Designing a minibinder against a bacterial peroxidase

Target peroxidase sequence: MLKDAASAPLAAPELALIRYSQDLTRDPAGSSGTRVEALRASGFDDAAILAATEITAYFNFVNRIAHGLGVELEGDPS

Starting binder sequence: SLKEEYYEIVKFMSKRALELMEENPSAAPLFYAGIEQQNIFPALARESENYEEVKKLVKELKEAAKNRDYKKMVEISKKLIKVVFGDQ

The predicted pose of the binder on its target:
Amino acid sequence: MLKDAASAPLAAPELALIRYSQDLTRDPAGSSGTRVEALRASGFDDAAILAATEITAYFNFVNRIAHGLGVELEGDPS
Amino acid sequence: SLKEEYYEIVKFMSKRALELMEENPSAAPLFYAGIEQQNIFPALARESENYEEVKKLVKELKEAAKNRDYKKMVEISKKLIKVVFGDQ
Repeated sequence: MLKDAASAPLAAPELALIRYSQDLTRDPAGSSGTRVEALRASGFDDAAILAATEITAYFNFVNRIAHGLGVELEGDPS
Repeated sequence: SLKEEYYEIVKFMSKRALELMEENPSAAPLFYAGIEQQNIFPALARESENYEEVKKLVKELKEAAKNRDYKKMVEISKKLIKVVFGDQ
């Protein structure tokens, strides 16, 4: 009964990366084991998982600095 | 100024992100997603004579992402960083 969740289909690797990054950004204290296993199941090895984590943290880092200091980047698109 | 110091921080972090992508091209979609979400490189280059080239490279990066061509994404990201930060 509960085992069906363990065999759930995996999203395309890019979708798994984006979900990982969004979850880590929104809830850094959340269930890290589950997030890492989802990446592993999508075919990422430990080096790639670490790279994904660092890149996510780097964007969060620069964003927090910009907002914290009130640095406004021009060229806001949309 | 604070903007100039922020520019240097982004430069430093972008070079580290490039190293990570060169070692792990499958992580390149995250770099692209961050750039697109933040519009960071066009915004940094907006006042420079390289602005149009930066916009072109961001479009090329988007196309490589659609094609799942991770090595090409790394190549384009390297060009972006060089054009934006003046590192050849």

Nothing here is measured in an assay: every structure and every effect on binding is a model's prediction.

1. Q: In the starting binder, our first parent, I9 rests on target F61 and I65, L20 on target A51, E54 and I55, and N24 on target A47, A48 and A51. Does I9->L/L20->K/N24->Q reduce the binder's affinity for the target? A: No, predicted affinity seems steady, and the parent stays. L9 and Q24 keep the same partners. K20 leaves A51 and forms a salt bridge with target E54, while binder R16 loses its own bridge to E54, so one charge pair may simply replace another.

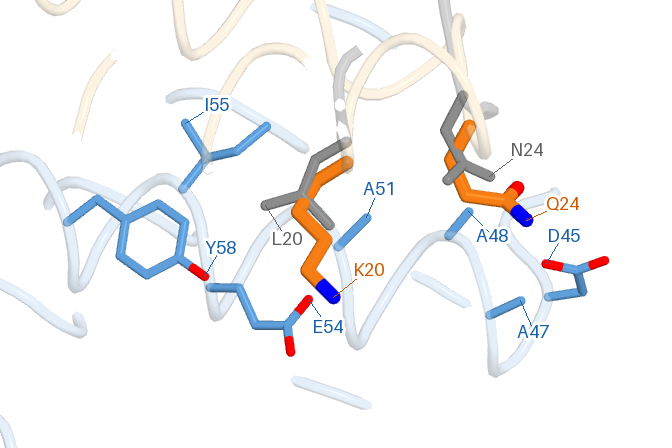
L20->K and N24->Q near target A47, A48, A51, E54 and I55, with old side chains gray, new ones orange and target residues blue. These views use one predicted model apiece and draw its polar contacts as dashes; some don't hold up in repeat predictions, and the text doesn't count them.

2. Q: Binder R16, in helix 1, lies against target Y58 and pairs with target E54. What is your verdict on R16->K: a help, a hindrance, or neither? A: Neither, really, in the prediction, so the parent stays. The lysine still touches Y58 but loses the salt bridge, and binder Y6 loses its hydrogen bond to the backbone of target V62. Neither bond appears essential.

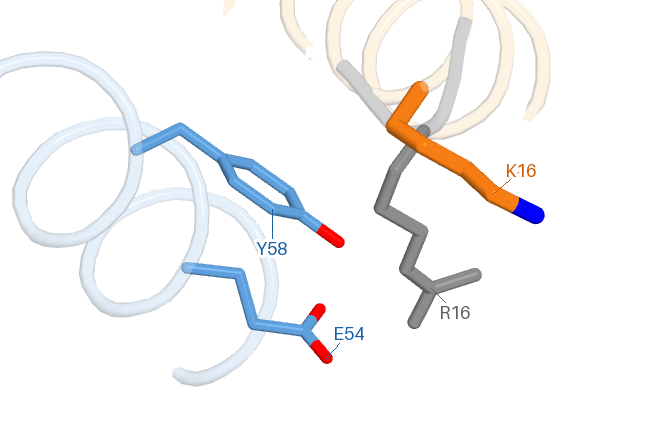
R16->K beside target E54 and Y58.

3. Q: Binder Q38, in helix 2, only grazes target N63. Should I prioritize Q38->R when choosing which binders to make? A: Yes; predicted binding rises, and this variant becomes the parent. The arginine just brushes target N63 and L73, while binder R46 comes away from target E74. These contacts do not explain the gain.

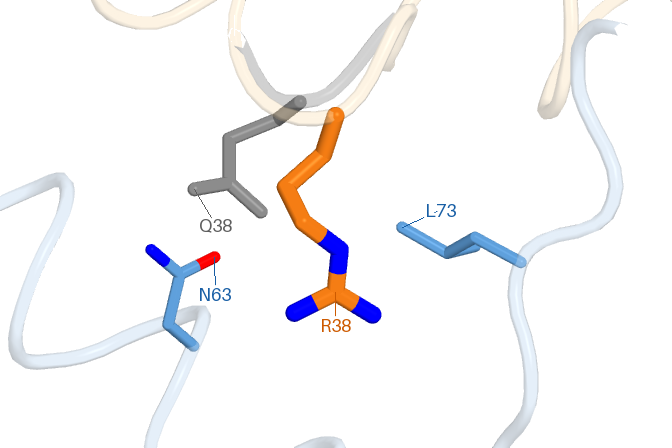
Q38->R beside target N63 and L73.

4. Q: Binder L30, in helix 2, sits against target L17, I18 and A52. How would you describe the impact of L30->E on binding? A: Negligible, by the model's estimate, and the parent stays. The glutamate keeps L17 and A52, trades I18 for I55 and hydrogen-bonds to target S21, while binder A27 settles onto target A51 and A52. The serine's hydroxyl may offset the cost of placing a charge among hydrophobic neighbors.

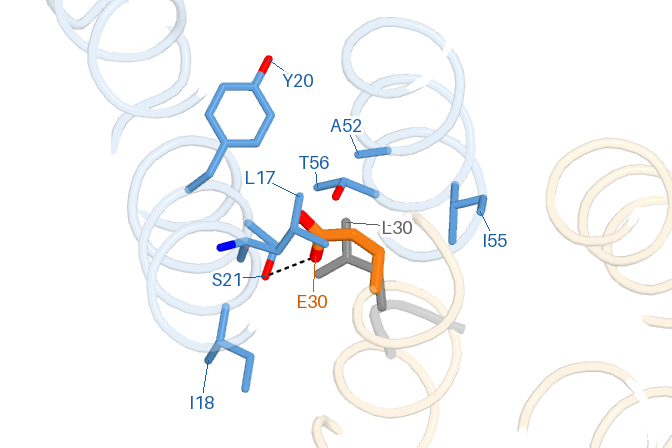
L30->E among target L17, I18, S21, A52 and I55.

5. Q: Binder K3 has no lasting target contact, A27 in helix 2 skims target L17, A51, A52 and I55, and loop residue R68 forms a salt bridge with target E14. Is binding gained or reduced with K3->R/A27->R/R68->L? A: Greatly reduced, the model predicts, so the parent stays. The binder can no longer be placed reliably on the target, leaving no new contacts to read. A long, charged arginine at 27 could suit that hydrophobic patch poorly, but no swap is isolated here.

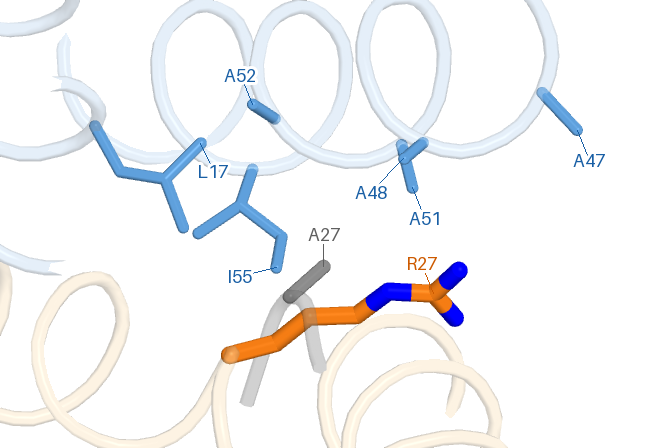
A27->R with target L17, A51, A52 and I55.

6. Q: Binder R68 leans on target E14 as well as pairing with its charge. Does R68->I reduce affinity? A: No, computed affinity seems steady, and the parent is kept. Isoleucine still touches E14 but cannot form the salt bridge, which therefore looks dispensable. That shifts suspicion in the previous variant toward the swaps at 3 and 27.

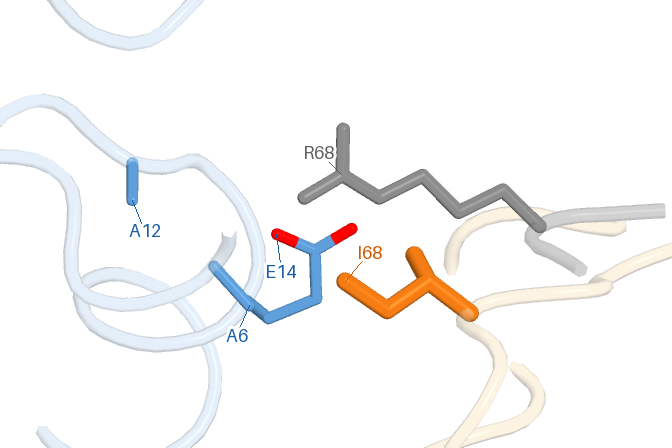
R68->I near target A6, A12 and E14.

7. Q: Binder N24, in the loop after helix 1, covers target A47, A48 and A51. Is N24->G a help, a hindrance, or neither? A: Neither, as modelled, so the parent stays. Glycine hardly reaches those alanines, but binder L20 picks up target L50, and binder A27 closes onto target A51 and A52. This neighboring packing may make up for the missing side chain.

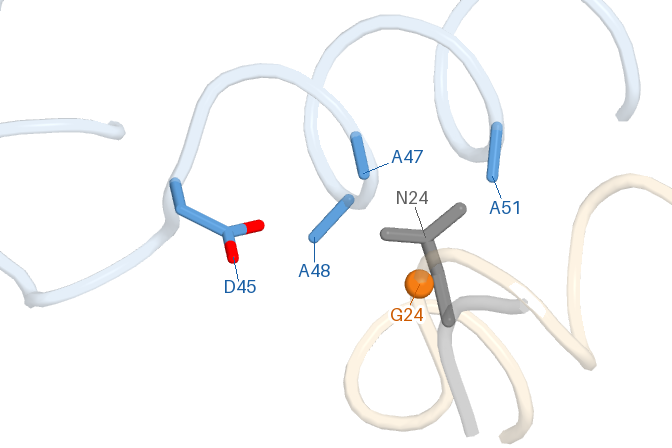
N24->G near target A47, A48 and A51.

8. Q: Binder L2, in the loop at the start of the chain, touches target L69. Should I prioritize L2->F? A: Yes, prioritize it; binding is expected to rise, and this is the new parent. Phenylalanine meets the same L69 and adds no partner. Its broader ring may cover that hydrophobic side chain more fully, though the contacts alone do not show why it helps.

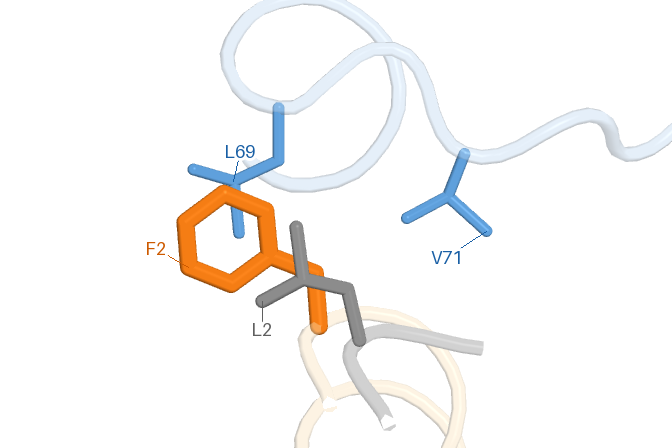
L2->F beside target L69 and V71.

9. Q: Binder Y6, in helix 1, nestles among target V62, I65, A66, V71 and L73 and hydrogen-bonds to the V62 backbone. Binder A27 grazes target L17, A51 and I55, while binder R46 has no stable partner. How would you describe the impact of Y6->M/A27->E/R46->N? A: Strongly negative in the prediction, so the parent stays. M6 loses the hydrogen bond, A66 and L73; E27 presses on target A51 and A52; N46 remains unengaged. Binder I9 also leaves target I65, and binder N24 leaves target A47 and A48. Removing the ring at 6 and setting a charge against alanines are both plausible causes, which this variant cannot separate.

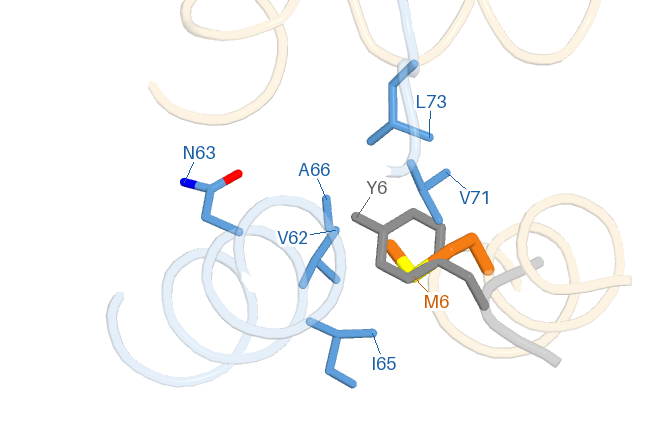
Y6->M among target V62, I65, A66, V71 and L73.

10. Q: Binder L30 now contacts target L17, I18, S21 and A52. Is binding gained or reduced with L30->F? A: Predicted binding is sharply reduced, and the parent stays. The ring exchanges I18 for I55. Farther along the helix, binder I35 meets target F59, and binder R38 loses a hydrogen bond it makes to target H67 in the parent. Since glutamate is tolerated at 30, the trouble is probably shape: a bulky, rigid ring may disturb how helix 2 sits.

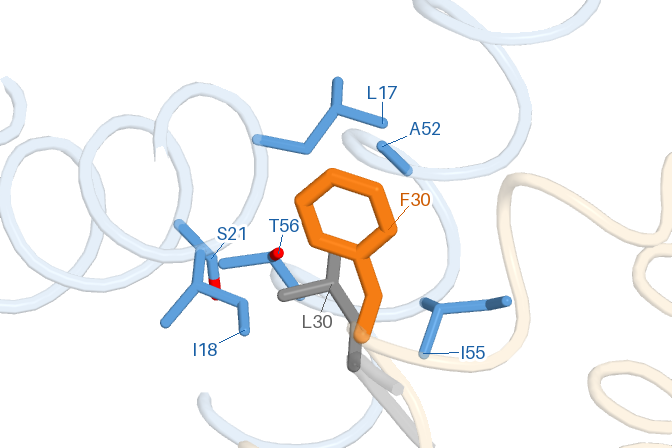
L30->F among target L17, I18, S21, A52 and I55.

11. Q: Binder M13, in helix 1, lies on target Y58 and V62. In helix 2, A27 lightly touches target L17, A51 and I55, and G34 scarcely reaches target F59. Does M13->Y/A27->L/G34->I reduce affinity? A: No, predicted affinity seems to increase, and all three swaps pass to the new parent. Y13 contacts target Y58, F61 and V62, L27 meets A52 and I55, and I34 spans I55 and F59. Larger side chains probably fill out this hydrophobic face, outweighing the loss of binder Y6's hydrogen bond and some packing by binder N24. No single swap can take the credit.

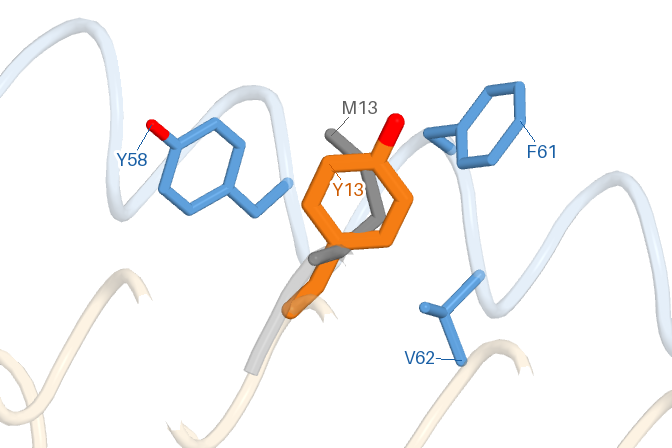
M13->Y beside target Y58, F61 and V62.

12. Q: In binder helix 1, Y7 makes no consistent target contact and R16 rests on target Y58; in helix 2, A33 touches target I18. Should I prioritize Y7->R/R16->A/A33->Y? A: Yes; modelled binding rises, and this variant becomes the parent. R7 stays unengaged and A16 keeps Y58. Y33 keeps I18, extends to target M1, L2 and Q22, and hydrogen-bonds to Q22, while binder R38 gains a hydrogen bond to target H67. The tyrosine, offering both a ring and a polar tip, is the likeliest contributor, although it is not tested alone.

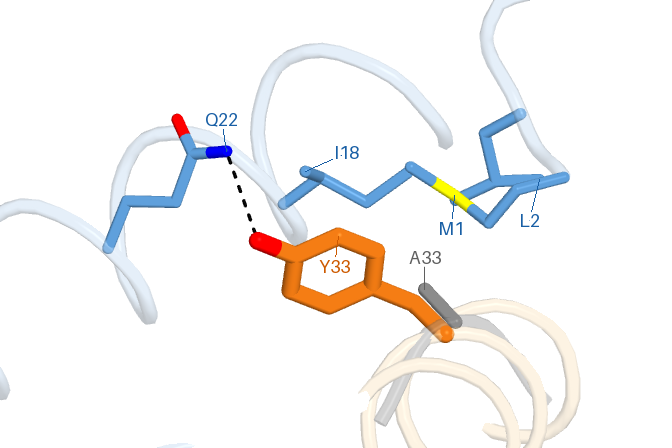
A33->Y with target M1, L2, I18 and Q22.

13. Q: Binder R38 now has a hydrogen bond to target H67 and a salt bridge to target D76. How would you describe the impact of R38->T? A: Most likely negligible, according to the model, and the parent stays. Threonine loses both bonds and merely brushes target N63. Meanwhile binder Y6 regains target I65 and its bond to the V62 backbone, and binder V10 returns to V62. Those gains may compensate, or the arginine's bonds may be worth little here.

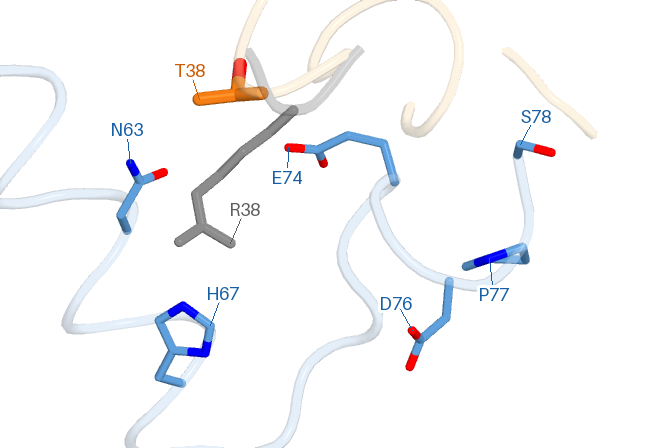
R38->T near target N63, H67 and D76.

14. Q: With binder R38 still bonded to target H67 and D76 in the parent, could you give me your verdict on R38->V: help, hindrance, or neither? A: Neither, really; computed binding holds, and arginine stays. Valine finds no steady partner, though binder Y6 gains target I65 and binder L44 gains target L73. Despite its earlier advantage over glutamine, arginine seems replaceable in this parent, perhaps because helix 2 now has more packing elsewhere.

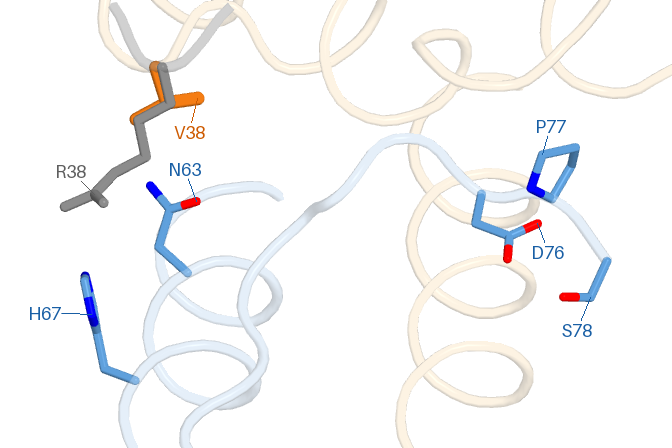
R38->V near target N63, H67 and D76.

15. Q: Binder A16 touches target Y58, P29 in helix 2 rests on target E14, and R68 skims target P9, L10, A11 and E14. Is binding gained or reduced with A16->E/P29->R/R68->A? A: Neither; it is predicted to be about unchanged, and the parent stays. E16 keeps Y58, R29 lies on E14 without forming a salt bridge, and A68 only grazes E14. These positions appear tolerant, and placing opposite charges close together does not ensure that they pair.

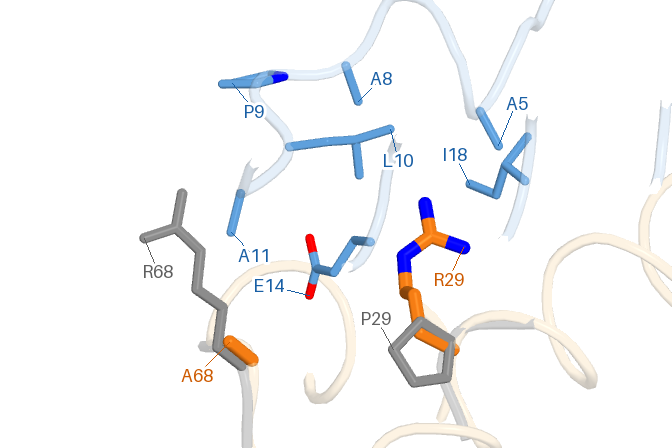
P29->R and R68->A near target P9, L10, A11 and E14.

16. Q: Along binder helix 1, Y6 contacts target V62, A66, V71 and L73; Y13 contacts target Y58, F61 and V62; and L20 contacts target A51, E54, I55 and Y58. Does Y6->L/Y13->T/L20->I reduce affinity? A: Yes, predicted affinity seems to decrease, so the parent stays. L6 trades V62 for I65, T13 keeps the same partners, and I20 loses Y58. Binder I34 also leaves target I55, and binder R38 loses its bond to target H67. Smaller side chains probably cover this surface less fully than the tyrosines, and threonine and isoleucine are less suited to helices than leucine, but the blame cannot be assigned to one swap.

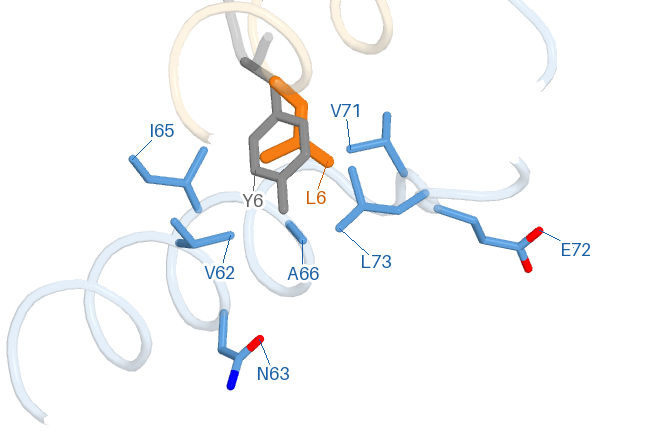
Y6->L among target V62, I65, A66, V71 and L73.

The best design overall is variant 12, which carries L2->F/Y7->R/M13->Y/R16->A/A27->L/A33->Y/G34->I/Q38->R. It is predicted to bind far better than the starting binder, and its interface is modelled with confidence.

Final binder sequence: SFKEEYREIVKFYSKAALELMEENPSLAPLFYYIIEQRNIFPALARESENYEEVKKLVKELKEAAKNRDYKKMVEISKKLIKVVFGDQ

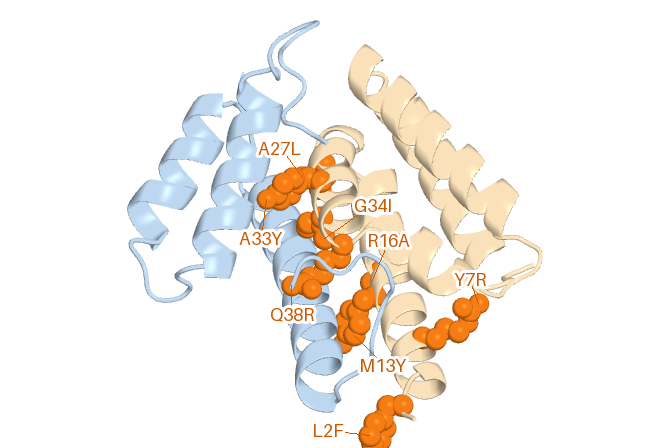
The whole final complex, with the target pale blue, the binder pale orange and side chains that differ from the start as orange spheres.

What does this target want from a binder? The predictions favor broad hydrophobic coverage by helices 1 and 2. In and just before helix 1, they favor aromatic side chains: binder F2 on target L69, Y6 among target V62, A66, V71 and L73, and Y13 on target Y58, F61 and V62, supported by binder I9 and L20. On helix 2, they favor aliphatic side chains at 27, 30 and 34, which together cover target L17, A51, A52, I55 and F59, and a tyrosine at 33 that reaches target M1, L2 and I18 and hydrogen-bonds to Q22. The preferences at 6, 13, 27, 33 and 34 come from combined swaps, so each is less certain on its own.

Salt bridges to target E14, E54 and D76 seem to matter less, since each can be lost with little predicted effect, and binder positions 16, 24, 38 and 68 accept varied side chains. The predictions argue most directly against phenylalanine at binder position 30, and more tentatively against a charge at 27 or smaller replacements for the tyrosines at 6 and 13.